Mutational analysis of a nanobody against an Hpt domain-containing protein

The target is an Hpt domain-containing protein from Comamonadaceae, with the sequence: MTSSEASSSNQYLALDIGMAMMGSESSLRKILKTVETSLSANIPEIWKALEEDNIAVANRLLHGIKGYVPIFCTEPLVDQVTQTEVLSKTEPAAAVKPLFALLAPKLESLLVEIRAYVAQGPA

The starting nanobody, numbered sequentially and not by an antibody scheme, is: EVQLVESGGGLVQAGGSLRLFCAASGFTFEDSPAAWLRQAPGKRREWVALIANDRFIVYADSVKDRFTISRDNAKNTVSLQMNSLKPEDTAIYFCARLEPRRPILWGQGTQVTVSS

The two are predicted to dock like this:
Amino acid sequence: MTSSEASSSNQYLALDIGMAMMGSESSLRKILKTVETSLSANIPEIWKALEEDNIAVANRLLHGIKGYVPIFCTEPLVDQVTQTEVLSKTEPAAAVKPLFALLAPKLESLLVEIRAYVAQGPA
Amino acid sequence: EVQLVESGGGLVQAGGSLRLFCAASGFTFEDSPAAWLRQAPGKRREWVALIANDRFIVYADSVKDRFTISRDNAKNTVSLQMNSLKPEDTAIYFCARLEPRRPILWGQGTQVTVSS
């Protein structure tokens, strides 16, 4: 399997920008391990914040995700994260919750793709 | 016109400190990923630090706990505080910035030389 073929089969993960910015696969893998850890924790935390009507916490967590997705993700996913984060600045949790319900499964699929990429690296 | 300019490089003794700055014109760093990389003579460019925003910051193992990347939105700068410098930190340091839907923007680089 070539790197090009693996990249073209991902739905949400896009590595070209990240590779160019980081300069090596080992650096990219290190950062993606950090993304995987952070995103795994943030998804349920955002749900909890929205369920508790705590929009400030939900926005803070979405803002963190918005920061790194342009490096690693396809443009449609970047747009959806951005839209959800922007709405969370001005709207209550009830308005944000339906958007996050659409976004969360895509973020979970991204995690699967990240784990697969990281697993391909040297032992 | 969109530009990045690095500054703050120079000559310092081992154990010393320097602070590098990356200033942007024609755009704002707010909510945009930025990185520092370095290139030593005869070596390929290597990543040093990434700040996506203030909540996501990652360092290369070789500089962790000695270097700190930060962003100052009021001054529209990204900086790299480098403490406990070693001769192996000698390199040209480059900043890079990602803006959505645009190519990665690179600075010209600033020389850091650490003497024994």

All structures and effects are computational predictions, and none has been measured in the laboratory.

The first step puts tryptophan in place of Ile104 in the binder's CDR3, and the modelled interaction gets much weaker. Isoleucine rests against target Ile17, Ala20 and Met21, whereas tryptophan reaches only Met21. Binder Pro33, Leu50 and Leu98 also lose hydrophobic contacts, suggesting that in this sequence the ring unsettles the surrounding packing. The starting nanobody remains the parent sequence.

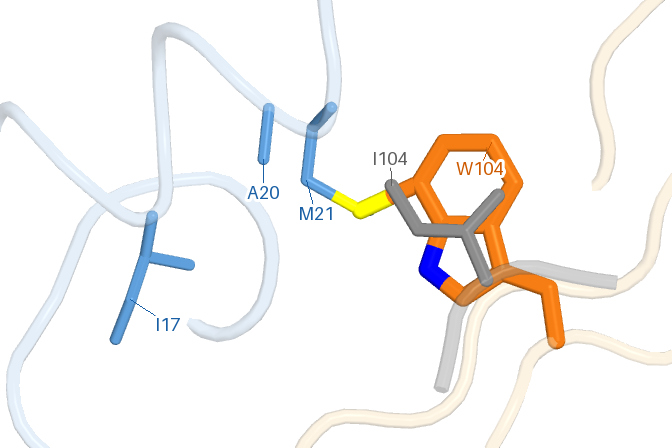
Tryptophan (orange) in place of binder Ile104 (gray), with target Ile17, Ala20 and Met21 (blue). Each close-up shows one of several predicted models, with close polar atoms joined by dashes; the discussion ignores those that don't recur across predictions.

Arginine in place of the same Ile104 is expected to reduce affinity. It too keeps only target Met21, while binder Leu50, Ala52 and Val58 lose contacts in CDR2. A charged side chain is probably a poor match for this nonpolar patch, and the mutation is dropped.

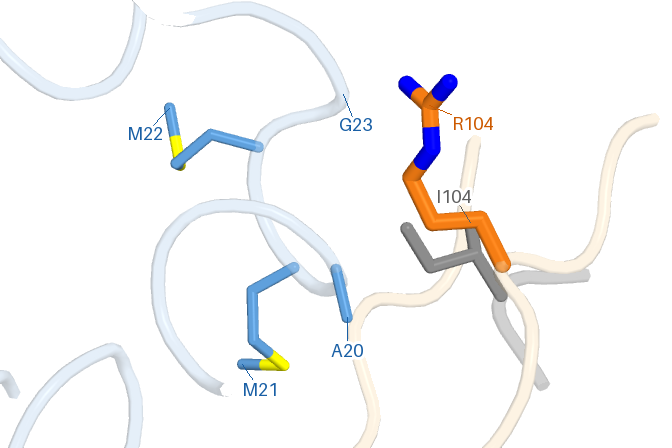
Arginine in place of binder Ile104, near target Ala20, Met21 and Met22, with the old binder superimposed on the new pose.

Methionine in place of Arg101, in CDR3, is favored by the calculation. The arginine forms salt bridges with target Glu75 and Asp79, and methionine makes no lasting contact, so the local chemistry does not explain the gain. The benefit may lie in CDR2, where binder Asn53 now meets target Gly67 and binder Arg55 settles against target Arg60 and Gly64. Met101 enters the parent sequence.

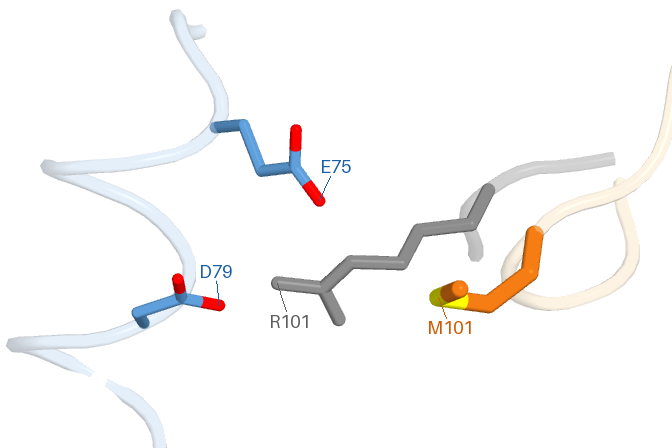
Methionine in place of binder Arg101, with target Glu75 and Asp79.

The next step combines serine in place of Asp31 in CDR1 with tyrosine in place of Asn53 in CDR2, and is expected to reduce affinity greatly. Ser31 gives up only a marginal contact with target His63. Tyr53 lies against target His63 and Gly64, but lacks the asparagine's hydrogen bond to the His63 backbone and its contact with Gly67. Losing that close fit is a plausible cause, though neither mutation is tested alone. Neither is kept.

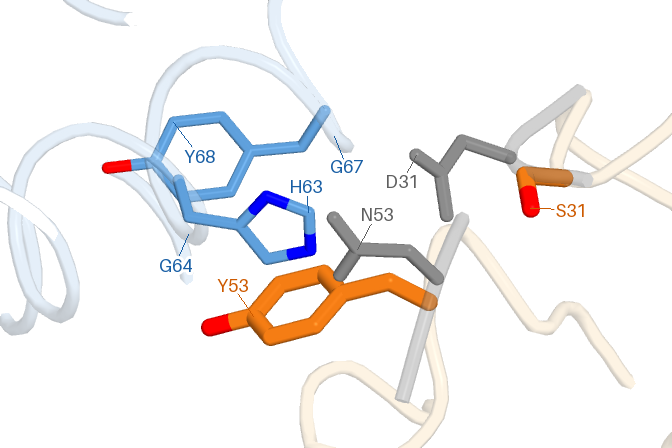
Tyrosine in place of binder Asn53 and serine in place of Asp31, with target His63, Gly64 and Gly67.

Tryptophan in place of Ile104, now on the parent sequence containing Met101, is strongly disfavored. The isoleucine touches target Ala20 and Met21, but the variant cannot be placed reliably on the target, leaving no new contacts to interpret. The parent sequence stands.

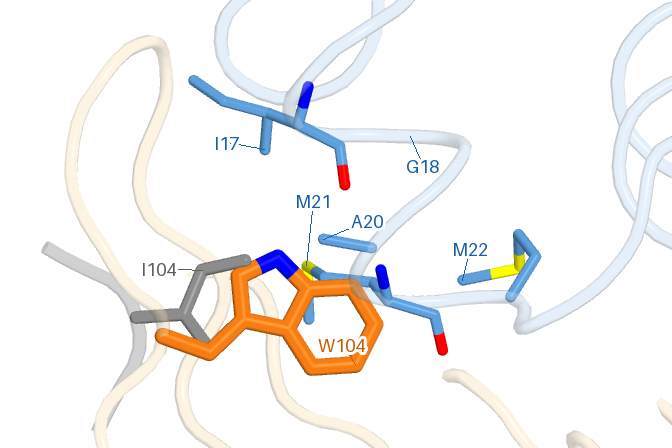
Tryptophan in place of binder Ile104, superimposed on the earlier pose near target Ile17, Ala20 and Met21.

With tyrosine in place of Ala52, serine in place of Asn53 and glutamate in place of Phe56, all in CDR2, the modelled interaction gets far weaker, and the set is discarded. No dependable complex emerges. In the parent sequence, Ala52 and Asn53 sit against target Gly67, and Phe56 lies among target Ile31, Thr34, Val35 and Tyr68. Bulk so near the target helix, or charge in that largely nonpolar site, could each be responsible.

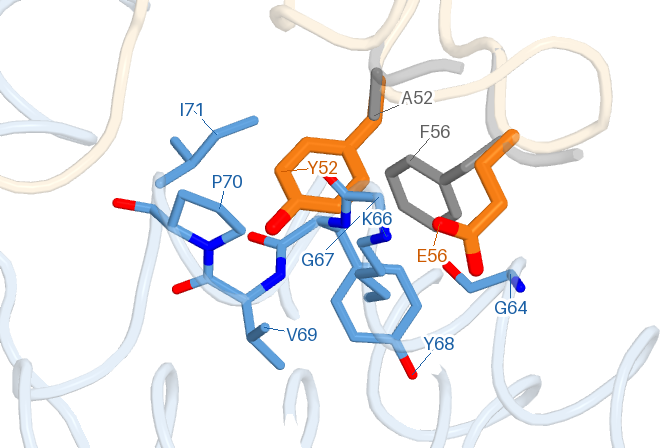
Tyrosine in place of binder Ala52 and glutamate in place of Phe56, superimposed on the earlier pose near target Gly67, Tyr68 and Ile71.

Another CDR2 step puts arginine in place of Leu50, leucine in place of Phe56 and phenylalanine in place of Tyr59. The calculation strongly disfavors it, and it is not adopted. The binder's position becomes uncertain. Leu50 ordinarily contacts target Met22, Ile31 and Ile71, where arginine would presumably bury a charge, and leucine may underfill the space left by Phe56. Binder Tyr59 only grazes target Lys30, making it a less obvious cause.

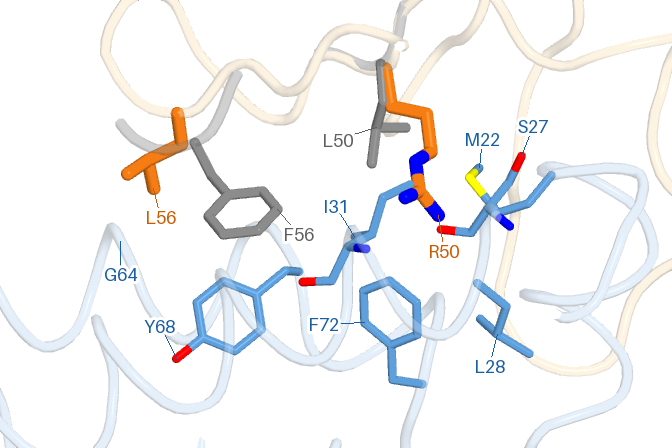
Arginine in place of binder Leu50 and leucine in place of Phe56, superimposed on the earlier pose near target Met22, Ile31 and Tyr68.

Tyrosine in place of Phe56, with isoleucine in place of Val58, is expected to reduce affinity sharply. Although they add only a hydroxyl and a methyl group, these mutations leave no well-defined binding mode and are rejected. Both original binder residues touch target Thr34, so there may be little spare room along this helix.

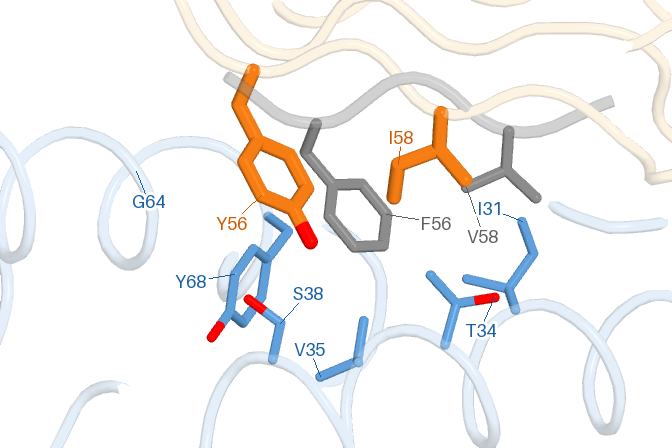
Tyrosine in place of binder Phe56 and isoleucine in place of Val58, with target Ile31, Thr34, Val35 and Tyr68.

In CDR1, serine in place of Asp31, isoleucine in place of Pro33 and leucine in place of Ala35 make the modelled interaction much weaker. The resulting arrangement is too uncertain to read. In the parent sequence, which is retained, Pro33 rests on target Ile71 and Ala35 just reaches target Met21. Larger side chains might crowd these sites, and removing proline might reshape the loop.

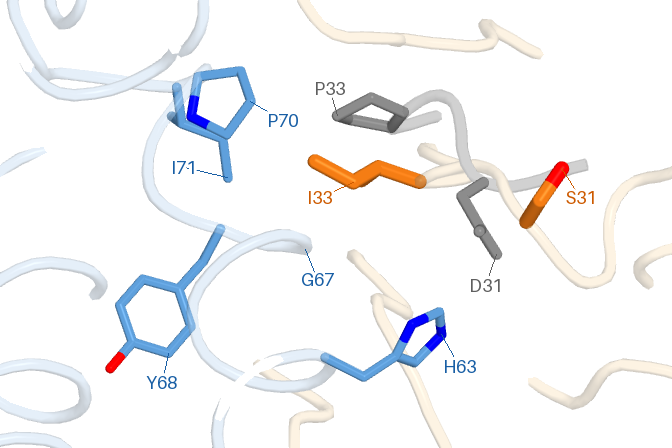
Isoleucine in place of binder Pro33 and serine in place of Asp31, with target His63, Pro70 and Ile71.

Lysine in place of Ala52 and histidine in place of Tyr59 are together heavily disfavored and are set aside. Again no trustworthy complex is found. Binder Ala52 fits against target Gly67 and Tyr68, and both of its larger replacements occur in poorly performing variants. This suggests a tight space, although other mutations accompany each.

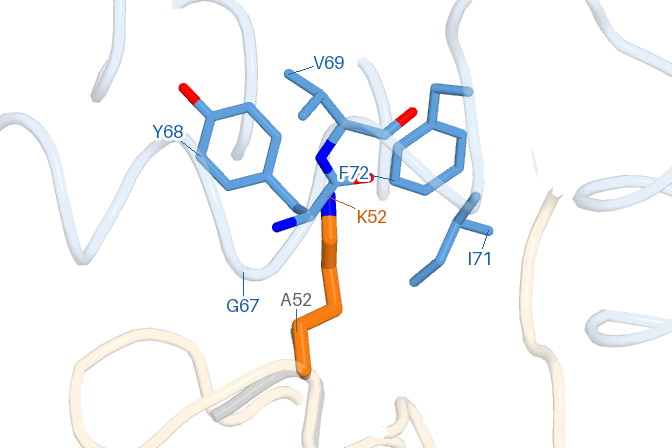
Lysine in place of binder Ala52, superimposed on the earlier pose near target Gly67, Tyr68 and Ile71.

Isoleucine in place of Arg55 and aspartate in place of Val58, both in CDR2, are expected to enhance affinity. Arg55 holds a positive charge close to target Arg60. Isoleucine removes that likely repulsion, keeps the contacts with target Arg60 and Gly64, and adds His63. Where Val58 simply touches target Thr34, aspartate also hydrogen bonds to it, contacts Ile31 and takes over the salt bridge to target Lys30 from binder Asp61. Either mutation could supply the gain, and both join the parent sequence.

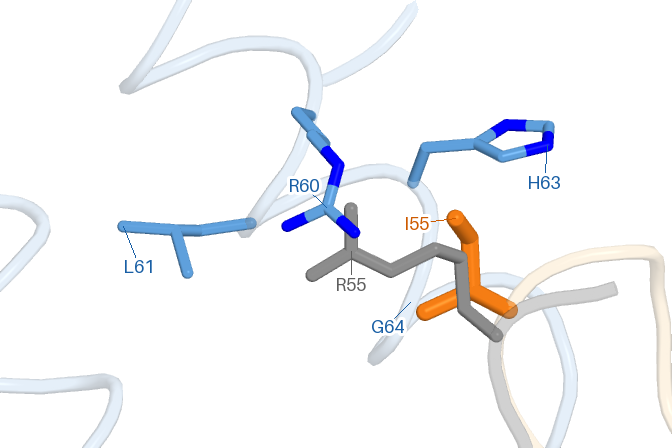
Isoleucine in place of binder Arg55, with target Arg60, His63 and Gly64.

With serine in place of Asn53, leucine in place of Phe56 and alanine in place of Ile104, the modelled interaction gets far weaker. The binder finds no reliable orientation, and the parent sequence is unchanged. Each mutation shrinks a contacting side chain, which may cost the hydrogen bond to target His63 and the packing around target Tyr68 and Met21 all at once.

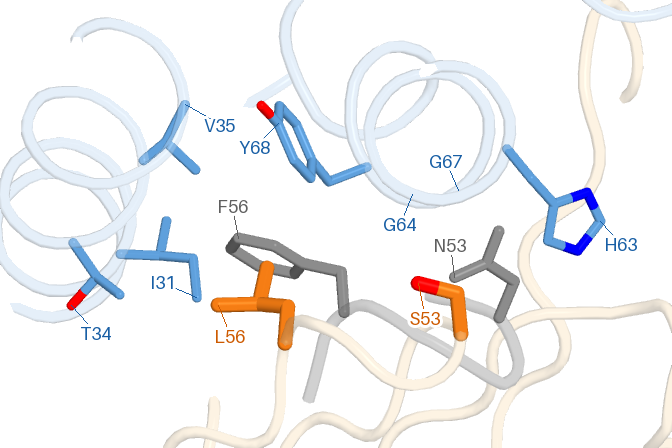
Leucine in place of binder Phe56 and serine in place of Asn53, with target Ile31, Val35, His63 and Tyr68.

The following step puts asparagine in place of Asp31, lysine in place of Pro103 and tryptophan in place of Ile104, and the modelled interaction gets stronger. Neither Asn31 nor Lys103 holds a persistent contact. Trp104 keeps target Ala20 and Met21, adds Ile17 and Ile71, and hydrogen bonds to the Ile17 backbone. Binder Leu98 relinquishes target Ile17, Met21 and Ile71, while binder Arg102 gains contact with Ile17 and a hydrogen bond to the backbone of target Pro70.

Since tryptophan alone is strongly disfavored in earlier parent sequences, its fit appears to depend on context. Removing the adjacent proline may let CDR3 rearrange around the ring, but Asn31 and the intervening CDR2 mutations could also matter. All three mutations are carried forward.

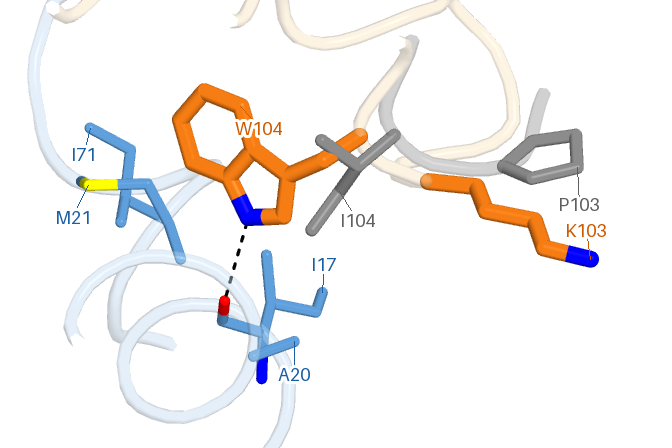
Tryptophan in place of binder Ile104 and lysine in place of Pro103, with target Ile17, Ala20, Met21 and Ile71.

Glutamate in place of Asp54 in CDR2, with phenylalanine in place of Leu98 in CDR3, leaves predicted affinity about the same. Glutamate preserves the hydrogen bond to target His63. Phenylalanine keeps target Pro70 and adds Ile17, but binder Arg102 and Trp104 lose their respective packing against those residues. Contacts seem merely to be redistributed, and the pair is not adopted.

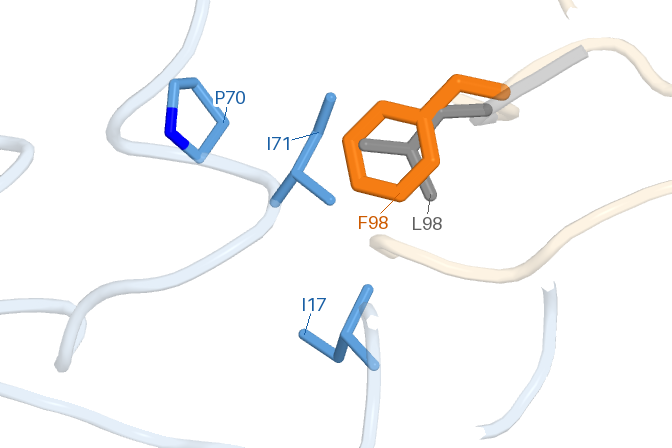
Phenylalanine in place of binder Leu98, with target Ile17, Pro70 and Ile71.

Tyrosine in place of Asp54, with tryptophan in place of Leu98, is expected to reduce affinity greatly. Tyrosine loses the hydrogen bond to target His63, and tryptophan reaches only target Pro70, as leucine does. Binder Ala35, Asn53 and Arg102 also lose some packing. The missing bond and the added bulk may both contribute, and neither mutation is kept.

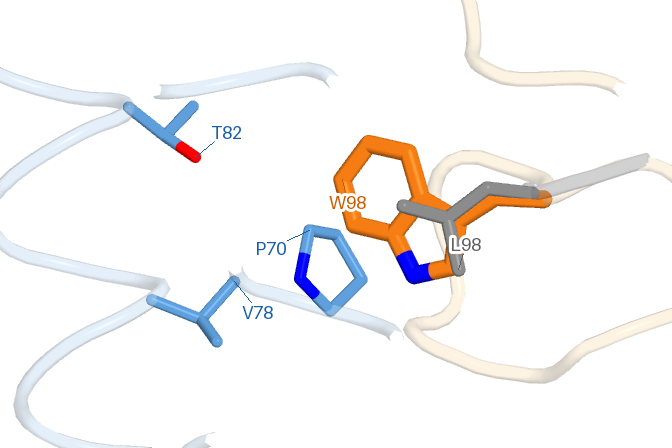
Tryptophan in place of binder Leu98, near target Pro70, Val78 and Thr82, with the old binder superimposed on the new pose.

Glycine in place of Leu50 and tryptophan in place of Tyr59 are strongly disfavored by the calculation and are discarded. With no credible complex to inspect, the cause is uncertain. Glycine removes the side chain covering target Ile31 and Ile71, probably leaving a gap that a larger ring near target Lys30 cannot offset.

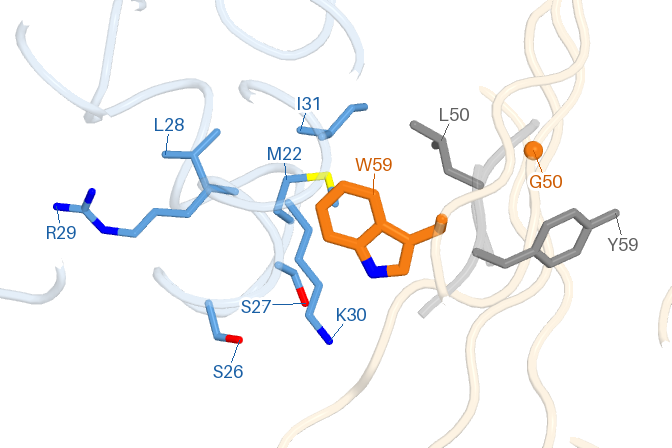
Tryptophan in place of binder Tyr59 and glycine in place of Leu50, with target Met22, Lys30 and Ile31.

The best design overall carries Asn31, Ile55, Asp58, Met101, Lys103 and Trp104. Its interface is modelled with confidence, and the calculation favors it far above the starting nanobody. Its sequence is: EVQLVESGGGLVQAGGSLRLFCAASGFTFENSPAAWLRQAPGKRREWVALIANDIFIDYADSVKDRFTISRDNAKNTVSLQMNSLKPEDTAIYFCARLEPMRKWLWGQGTQVTVSS

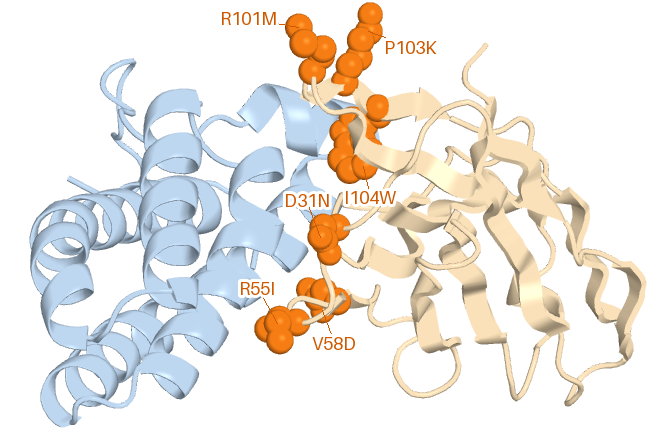
The whole final complex, with the target pale blue, the binder pale orange and the side chains that differ from the start as orange spheres.

Against this target, the predictions favor a hydrophobic core in which binder Pro33, Trp47, Leu50 and Phe56 cover target Met22, Ile31, Val35, Tyr68 and Ile71, with a small residue at binder position 52 against target Gly67. The target patch at Ile17, Ala20 and Met21 suits a substantial nonpolar side chain at binder position 104, either isoleucine or, in the final sequence context, tryptophan. Around this core they favor matched polar groups: binder Asn53 and an acid at position 54 for target His63, and binder Asp58 for target Lys30 and Thr34. The favored designs also move to uncharged residues at binder position 55, beside target Arg60, and at position 101, whose salt bridges appear dispensable.

The predictions disfavor arginine at binder position 104, and tryptophan introduced there alone. They also disfavor every variant that replaces binder Leu50, Asn53 or Phe56 or enlarges Ala52, although those mutations occur only in combinations and their individual costs remain inferred.